# Exploring a minibinder's interface with a plant glutaredoxin

The target is a glutaredoxin domain-containing protein from a flowering plant, and the binder is a 71-residue miniprotein.

Target sequence: MEQVTRLAGQRAVVIFGMSSCCMCHTVTSLLRDLGANPMMVELDEDPRGKEMEKALVRLIGRNPAVPAVFIGGRLAGCTDKVMSLHLSGKLVPLLRNAGAVWV

Starting design: QSRYETVIRALGRGLEAADKSGDEKQMRELIDFVRILMKLHPWSEKEKEKLFYELSKAKKYRDEFREIIFN

Computed backbone of the complex, before any changes:
């Protein structure tokens, strides 16, 4: 949990994912199209990746818990929640408030 | 650029990744996700057509996407 919290606070947008995950590509593409530059944490390439994966599963309540998106150090959710926030017009304000985009 | 168009483009990039990998489980995850999006959000007929055009690039799954998007 501490490692997830520490990394999630290092940038305005942080995505915990897997290097081969197609939904990670979907979410990353959305955020980049909106003007954000997410920091990617690839759990399959990190020596603490198993610890972090367990922490994310516990935090989110689902398995798999990737992609897990943090905005301004706070959990925004997985792919479904991020897309819902976007389609309802709530994602860009969250990004702006975190300093991830300037509009 | 509408919020729906950015979602369509994002799904297209995820589809390309899943299709290139040949990973059927990831393709099924994406298909299920599209089903959820169609159920939870209102899509205009123009948006449905754009989404279908983008997703039908994965030819193996074209009929399934047609059913999901257009019922």

The binder's first helix lies across the target's helical face, from His86 and Leu87 past Thr26 to Cys22, forming salt bridges with target Asp33. Its second helix meets target Cys22, Met23, Thr79, Asp80 and Met83.

All structures and effects here are computed predictions, not measurements. Each mutant is compared with the parent, the best design up to that point.

## 1. A10D/Q26L

Problem: Binder Ala10 sits against target Thr26 and Leu30, while binder Gln26 hydrogen-bonds to the backbone of target Ser20 and Cys22. What does A10D/Q26L do?

Solution: The pair is expected to reduce affinity greatly, and no reliable pose emerges. Burying a charge and removing hydrogen bonds could both contribute.

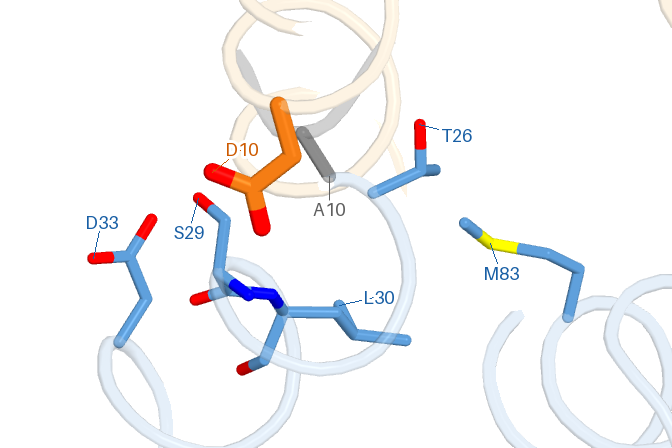
A10D overlaid on the parent's pose near target Thr26 and Leu30, with the old side chain gray, the new one orange and target residues blue. Only one of the repeated predictions is pictured each time, with dashes for its possible hydrogen bonds; the text goes by what most predictions agree on, which may be fewer bonds.

## 2. R3T/Q26Y

Problem: Binder Arg3 hydrogen-bonds to the backbone of target His86 and Leu87, and binder Gln26 to that of Ser20 and Cys22. How does R3T/Q26Y fare?

Solution: Affinity is expected to drop. Thr3 touches target His86 and Leu87 without hydrogen bonds, while Tyr26 bonds to target Ser20. Losing the arginine's bonds may matter, but the edits are not separated here.

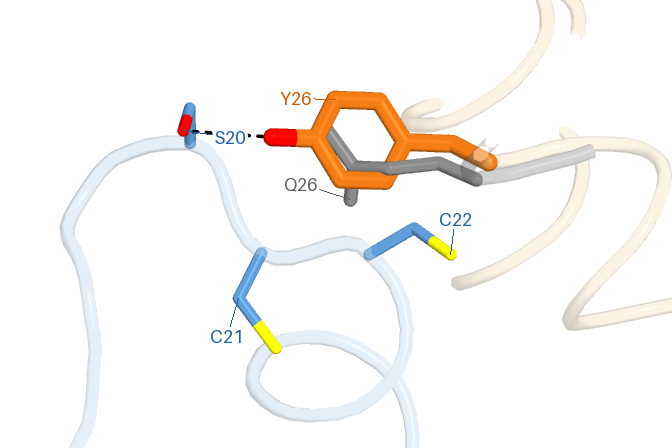
Q26Y beside target Ser20, Cys21 and Cys22.

## 3. G14I

Problem: Binder Gly14 only grazes target Cys22, His25 and Thr26. What happens with G14I?

Solution: A large reduction in affinity is expected. Ile14 contacts target Thr26, but binder Ala10 loses its hold on that residue, and binder Thr6 its bond to target His86. The branched side chain probably props the helices apart.

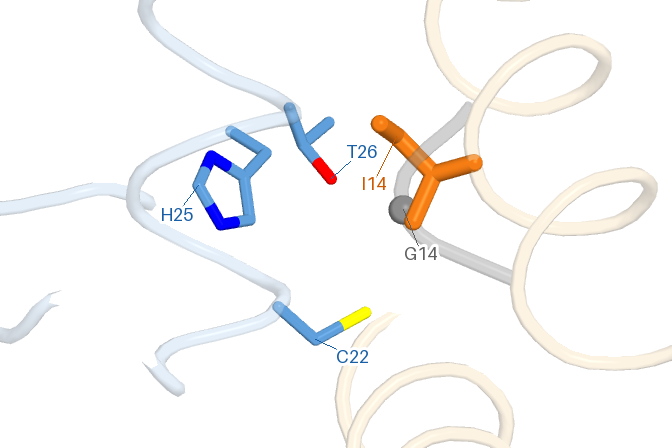
G14I with target Cys22, His25 and Thr26.

## 4. T6L

Problem: Binder Thr6 hydrogen-bonds to target His86. What comes of T6L?

Solution: This edit is expected to enhance affinity, and the mutant becomes the parent. Leu6 rests against target Leu34 and His86. Nonpolar contact seems to be worth more here than the lost hydrogen bond.

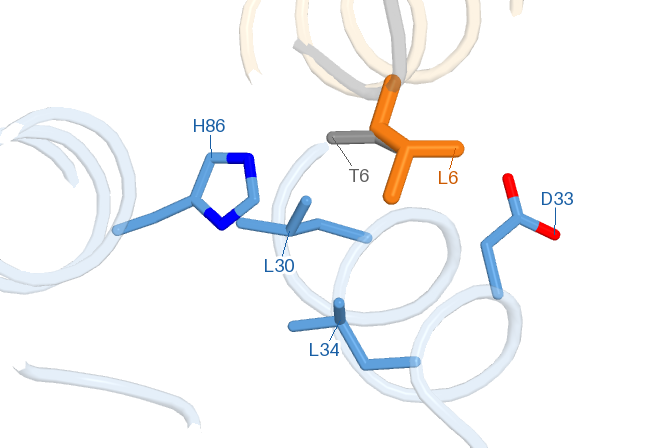
T6L near target Leu34 and His86.

## 5. L11K/A17E

Problem: Binder Leu11 brushes target Thr26, and binder Ala17 lies against target Cys22 and His25. What does L11K/A17E bring?

Solution: Affinity is expected to fall sharply, and the complex cannot be placed with confidence. Lysine might disturb the binder's own packing, or glutamate might crowd the target; the pair does not tell us which.

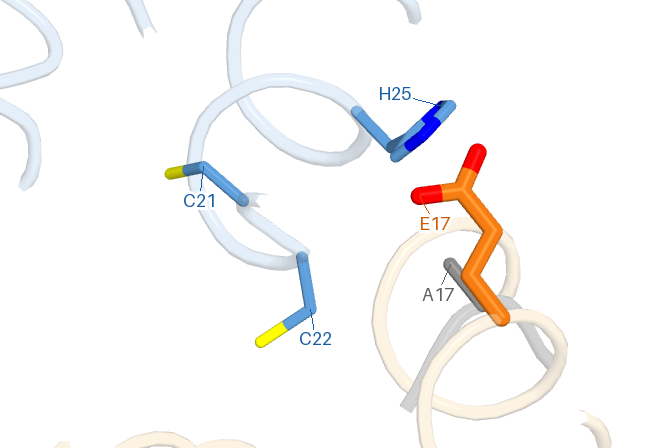
A17E overlaid on the parent's pose beside target Cys22 and His25.

## 6. A10F/E29P

Problem: Binder Ala10 nestles against target Thr26 and Leu30, and binder Glu29 touches target Met23. What is the effect of A10F/E29P?

Solution: The mutant is expected to reduce affinity. Phe10 reaches target Ser29 and Asp33 but loses the backbone hydrogen bond to Thr26, and Pro29 has no lasting target contact. Either the ring's bulk or a proline within a helix could be responsible.

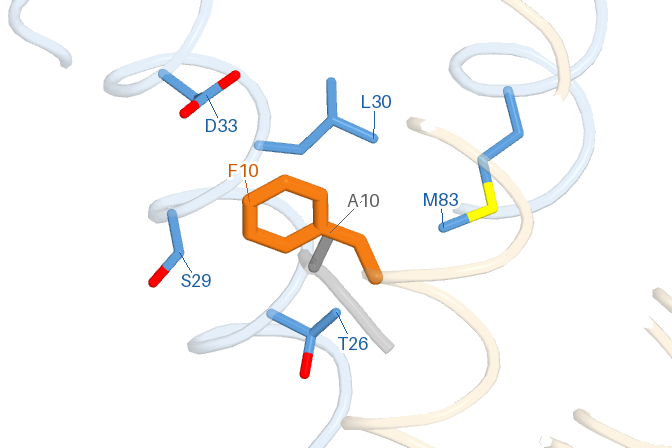
A10F among target Thr26, Ser29, Leu30 and Asp33.

## 7. L6Q

Problem: Binder Leu6 contacts target Leu34 and His86. How does L6Q compare?

Solution: Lower affinity is expected. Gln6 hydrogen-bonds to target His86, as threonine did, but lets go of Leu34. This position again appears to prefer a greasy surface to a polar partner.

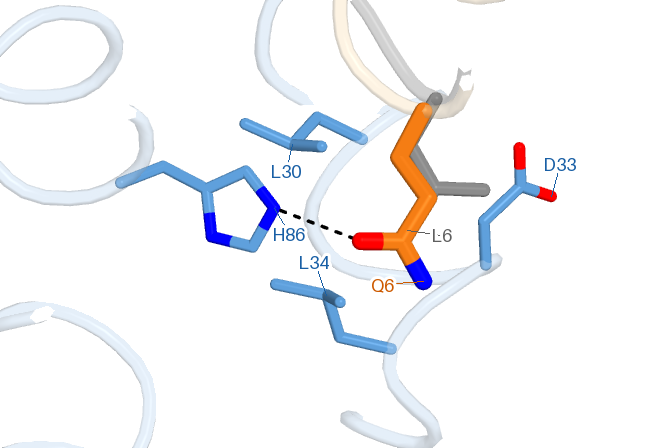
L6Q near target Leu34 and His86.

## 8. A10I

Problem: Binder Ala10 meets target Leu30 and hydrogen-bonds to target Thr26 through its backbone. What does A10I do by itself?

Solution: It is expected to reduce affinity substantially. Ile10 adds contact with target Ser29, but the backbone bond disappears and binder Leu6 leaves target His86. As with phenylalanine, a larger side chain seems to prevent the helix from sitting close.

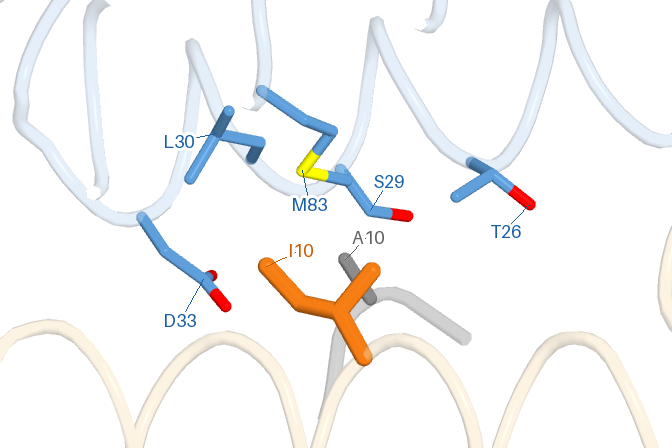
A10I with target Thr26, Ser29 and Leu30.

## 9. Y4H/V7A

Problem: Binder Tyr4 touches target Leu87, and binder Val7 touches target Met83 and Leu87. Where does Y4H/V7A lead?

Solution: Together the edits are expected to enhance affinity, and both join the parent. The smaller residues keep the same partners, while binder Leu11 and Leu37 now reach target Met83. Trimming may let the helices settle closer, though neither edit can be credited alone.

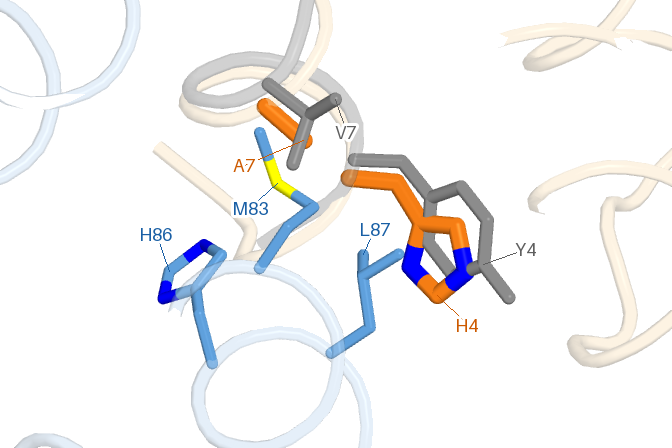
V7A and Y4H beside target Met83, His86 and Leu87.

## 10. F33N

Problem: Binder Phe33 lies against target Met23, Thr79, Asp80 and Met83. What follows from F33N?

Solution: A gain in affinity is expected, so this becomes the parent. Asn33 stays against target Met23 and Thr79 and hydrogen-bonds to the backbone of Asp80. Binder Ile36 now touches Asp80, and binder Gly14 makes a backbone bond to target Thr26. A compact amide probably suits this partly polar patch better than a ring.

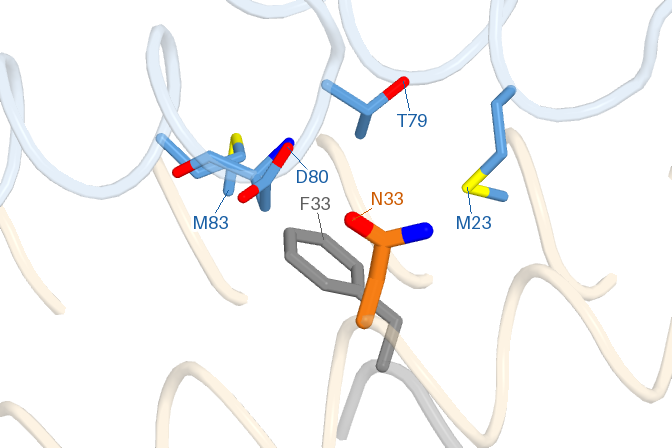
F33N among target Met23, Thr79, Asp80 and Met83.

## 11. R3N

Problem: Binder Arg3 hydrogen-bonds to target His86 and Leu87 and touches Gly89. What does R3N change?

Solution: Expected affinity is about the same, and the parent stays. Asn3 gives up target Leu87 and Gly89 but bonds to the backbone of His86, suggesting that a neutral hydrogen-bond donor suffices.

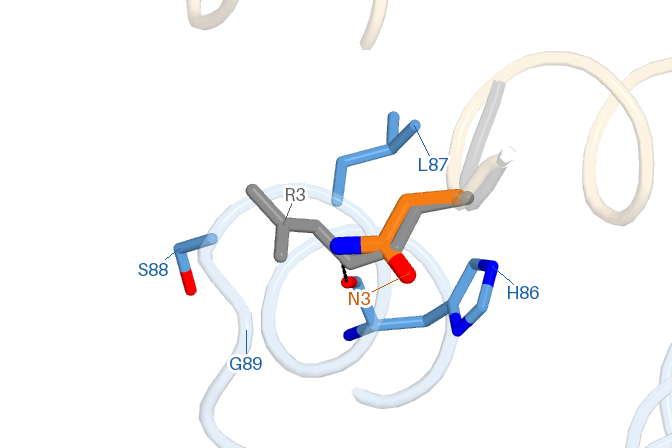
R3N near target His86, Leu87 and Gly89.

## 12. A17D

Problem: Binder Ala17 rests on target Cys22 and His25. How does A17D fare?

Solution: The edit is expected to leave affinity essentially unchanged and is not kept. Asp17 retains both partners and hydrogen-bonds to target His25, perhaps just repaying the cost of shedding water. Negative charge here is therefore unlikely to explain mutant 5 alone.

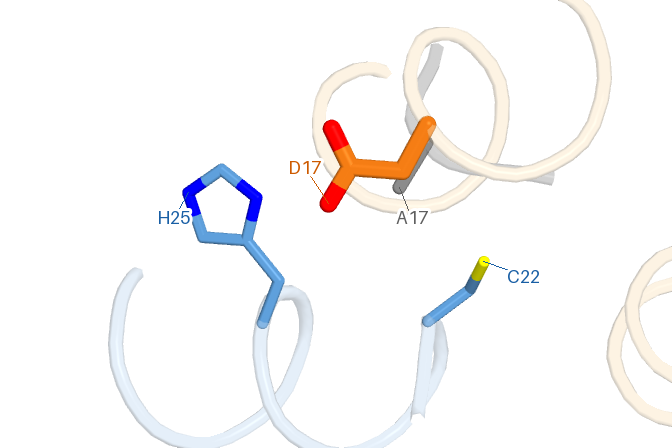
A17D beside target Cys22 and His25.

## 13. L6M/I36Q

Problem: Binder Leu6 now touches target Asp33 and His86, and binder Ile36 touches target Asp80. What results from L6M/I36Q?

Solution: No real shift in affinity is expected, so the parent stands. Met6 contacts target Leu34 and His86, while Gln36 only skims Asp80. Methionine plausibly stands in for leucine, although opposing effects could cancel.

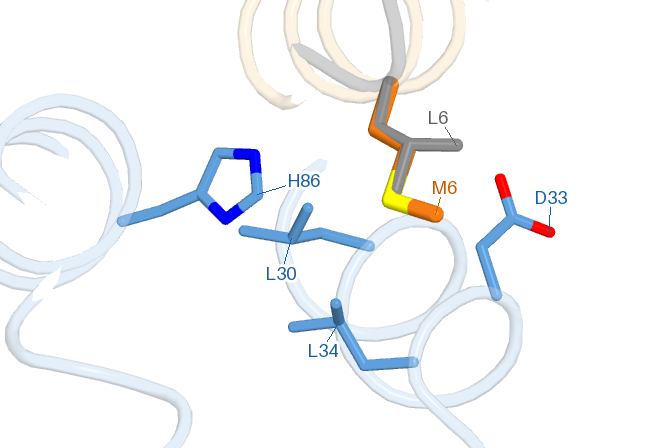
L6M near target Asp33, Leu34 and His86.

## 14. L6Y

Problem: With binder Leu6 against target Asp33 and His86, what does L6Y do?

Solution: Affinity is expected to hold steady, and leucine stays. Tyr6 trades target His86 for Leu34 while keeping Asp33. The site seems to accept various large, mostly nonpolar side chains.

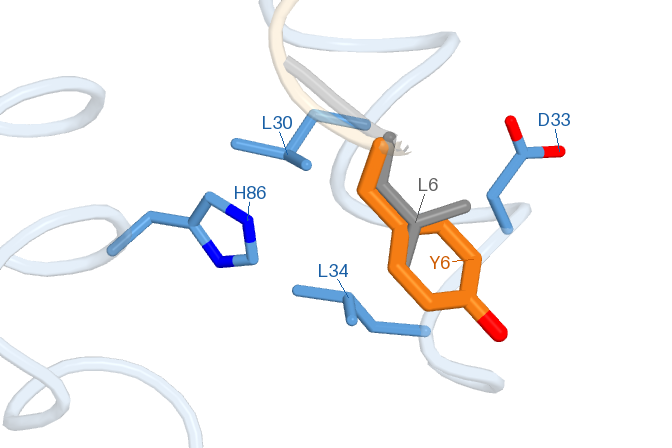
L6Y near target Asp33, Leu34 and His86.

## 15. R13M

Problem: Binder Arg13 leans on target Ser29. What is the effect of R13M?

Solution: Little change in affinity is expected, and the edit is set aside. Met13 touches target His25 and Ser29. The arginine has no salt bridge in this parent, so another long side chain can probably do its job.

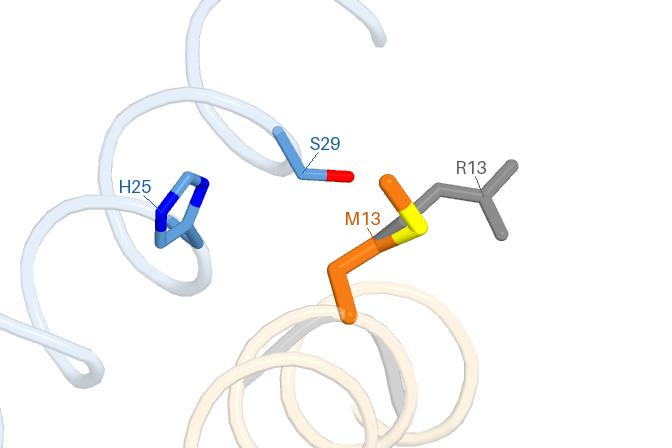
R13M with target His25 and Ser29.

## 16. A7D/I36N

Problem: Binder Ala7 touches target Leu87, and binder Ile36 touches target Asp80. How does A7D/I36N turn out?

Solution: This pair is expected to reduce affinity severely. Asp7 lies against target Met83 and Leu87, Asn36 hardly reaches Asp80, and binder Asn33 loses its hydrogen bond. A charge against nonpolar residues is the likelier cause, since mutant 13 tolerated an amide at position 36, but neither edit is isolated.

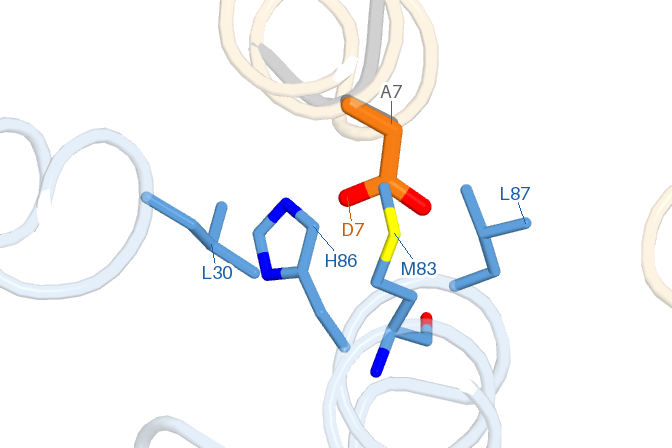
A7D near target Met83 and Leu87.

## 17. R9Y

Problem: Binder Arg9 forms a salt bridge with target Asp33. What happens with R9Y?

Solution: Expected affinity barely moves, and the parent is retained. Tyr9 makes no consistent target contact, so the salt bridge apparently adds little, perhaps because water competes for it.

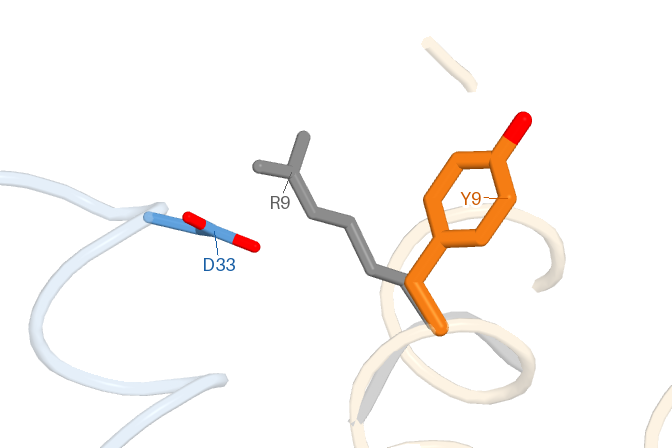
R9Y beside target Asp33.

## 18. Q26Y

Problem: Binder Gln26 hydrogen-bonds to the backbone of target Cys22. What does Q26Y do alone?

Solution: The mutant is expected to match the parent's affinity and does not replace it. Tyr26 bonds to target Ser20 and still touches Cys22, apparently an even trade. This points toward R3T as the problem in mutant 2, though that had a different parent.

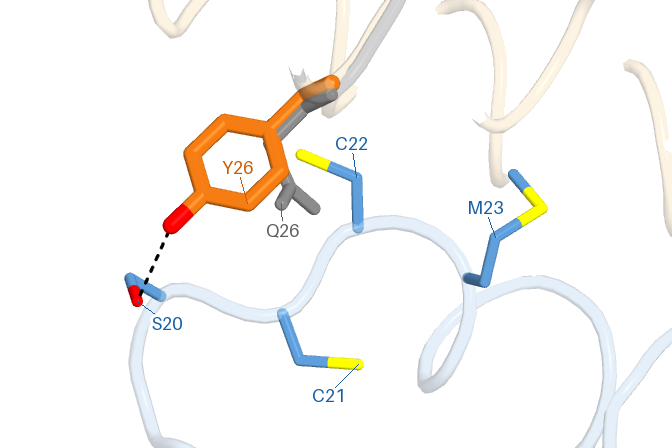
Q26Y with target Ser20 and Cys22.

## The final design

The best design is mutant 10, carrying Y4H/T6L/V7A/F33N. Its interface is confidently modelled, and its affinity is expected to be far higher than that of the starting design.

Final sequence: QSRHELAIRALGRGLEAADKSGDEKQMRELIDNVRILMKLHPWSEKEKEKLFYELSKAKKYRDEFREIIFN

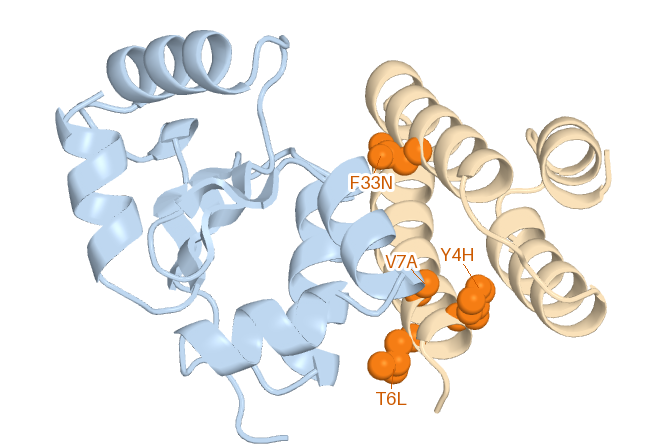
The final complex, with the target pale blue, the binder pale orange and side chains that differ from the start as orange spheres.

## What this target wants

The predictions favor a close-fitting first helix, with small residues at binder positions 10 and 14 facing target Thr26. Binder position 6 does best with a sizeable, mostly nonpolar side chain near target Leu34 and His86. His4 and Ala7 are favored as a pair against target Leu87.

On the second helix, the predictions prefer asparagine to phenylalanine at binder position 33, where it can bond to the backbone of target Asp80. Binder positions 3 and 26 accept alternatives that still hydrogen-bond, and positions 9, 13 and 17 show some freedom.

The predictions argue against bulk at binder positions 10 and 14 and against threonine or glutamine at 6. Charges at 7, 10 and 11 and proline at 29 also look risky, although that evidence comes only from paired edits.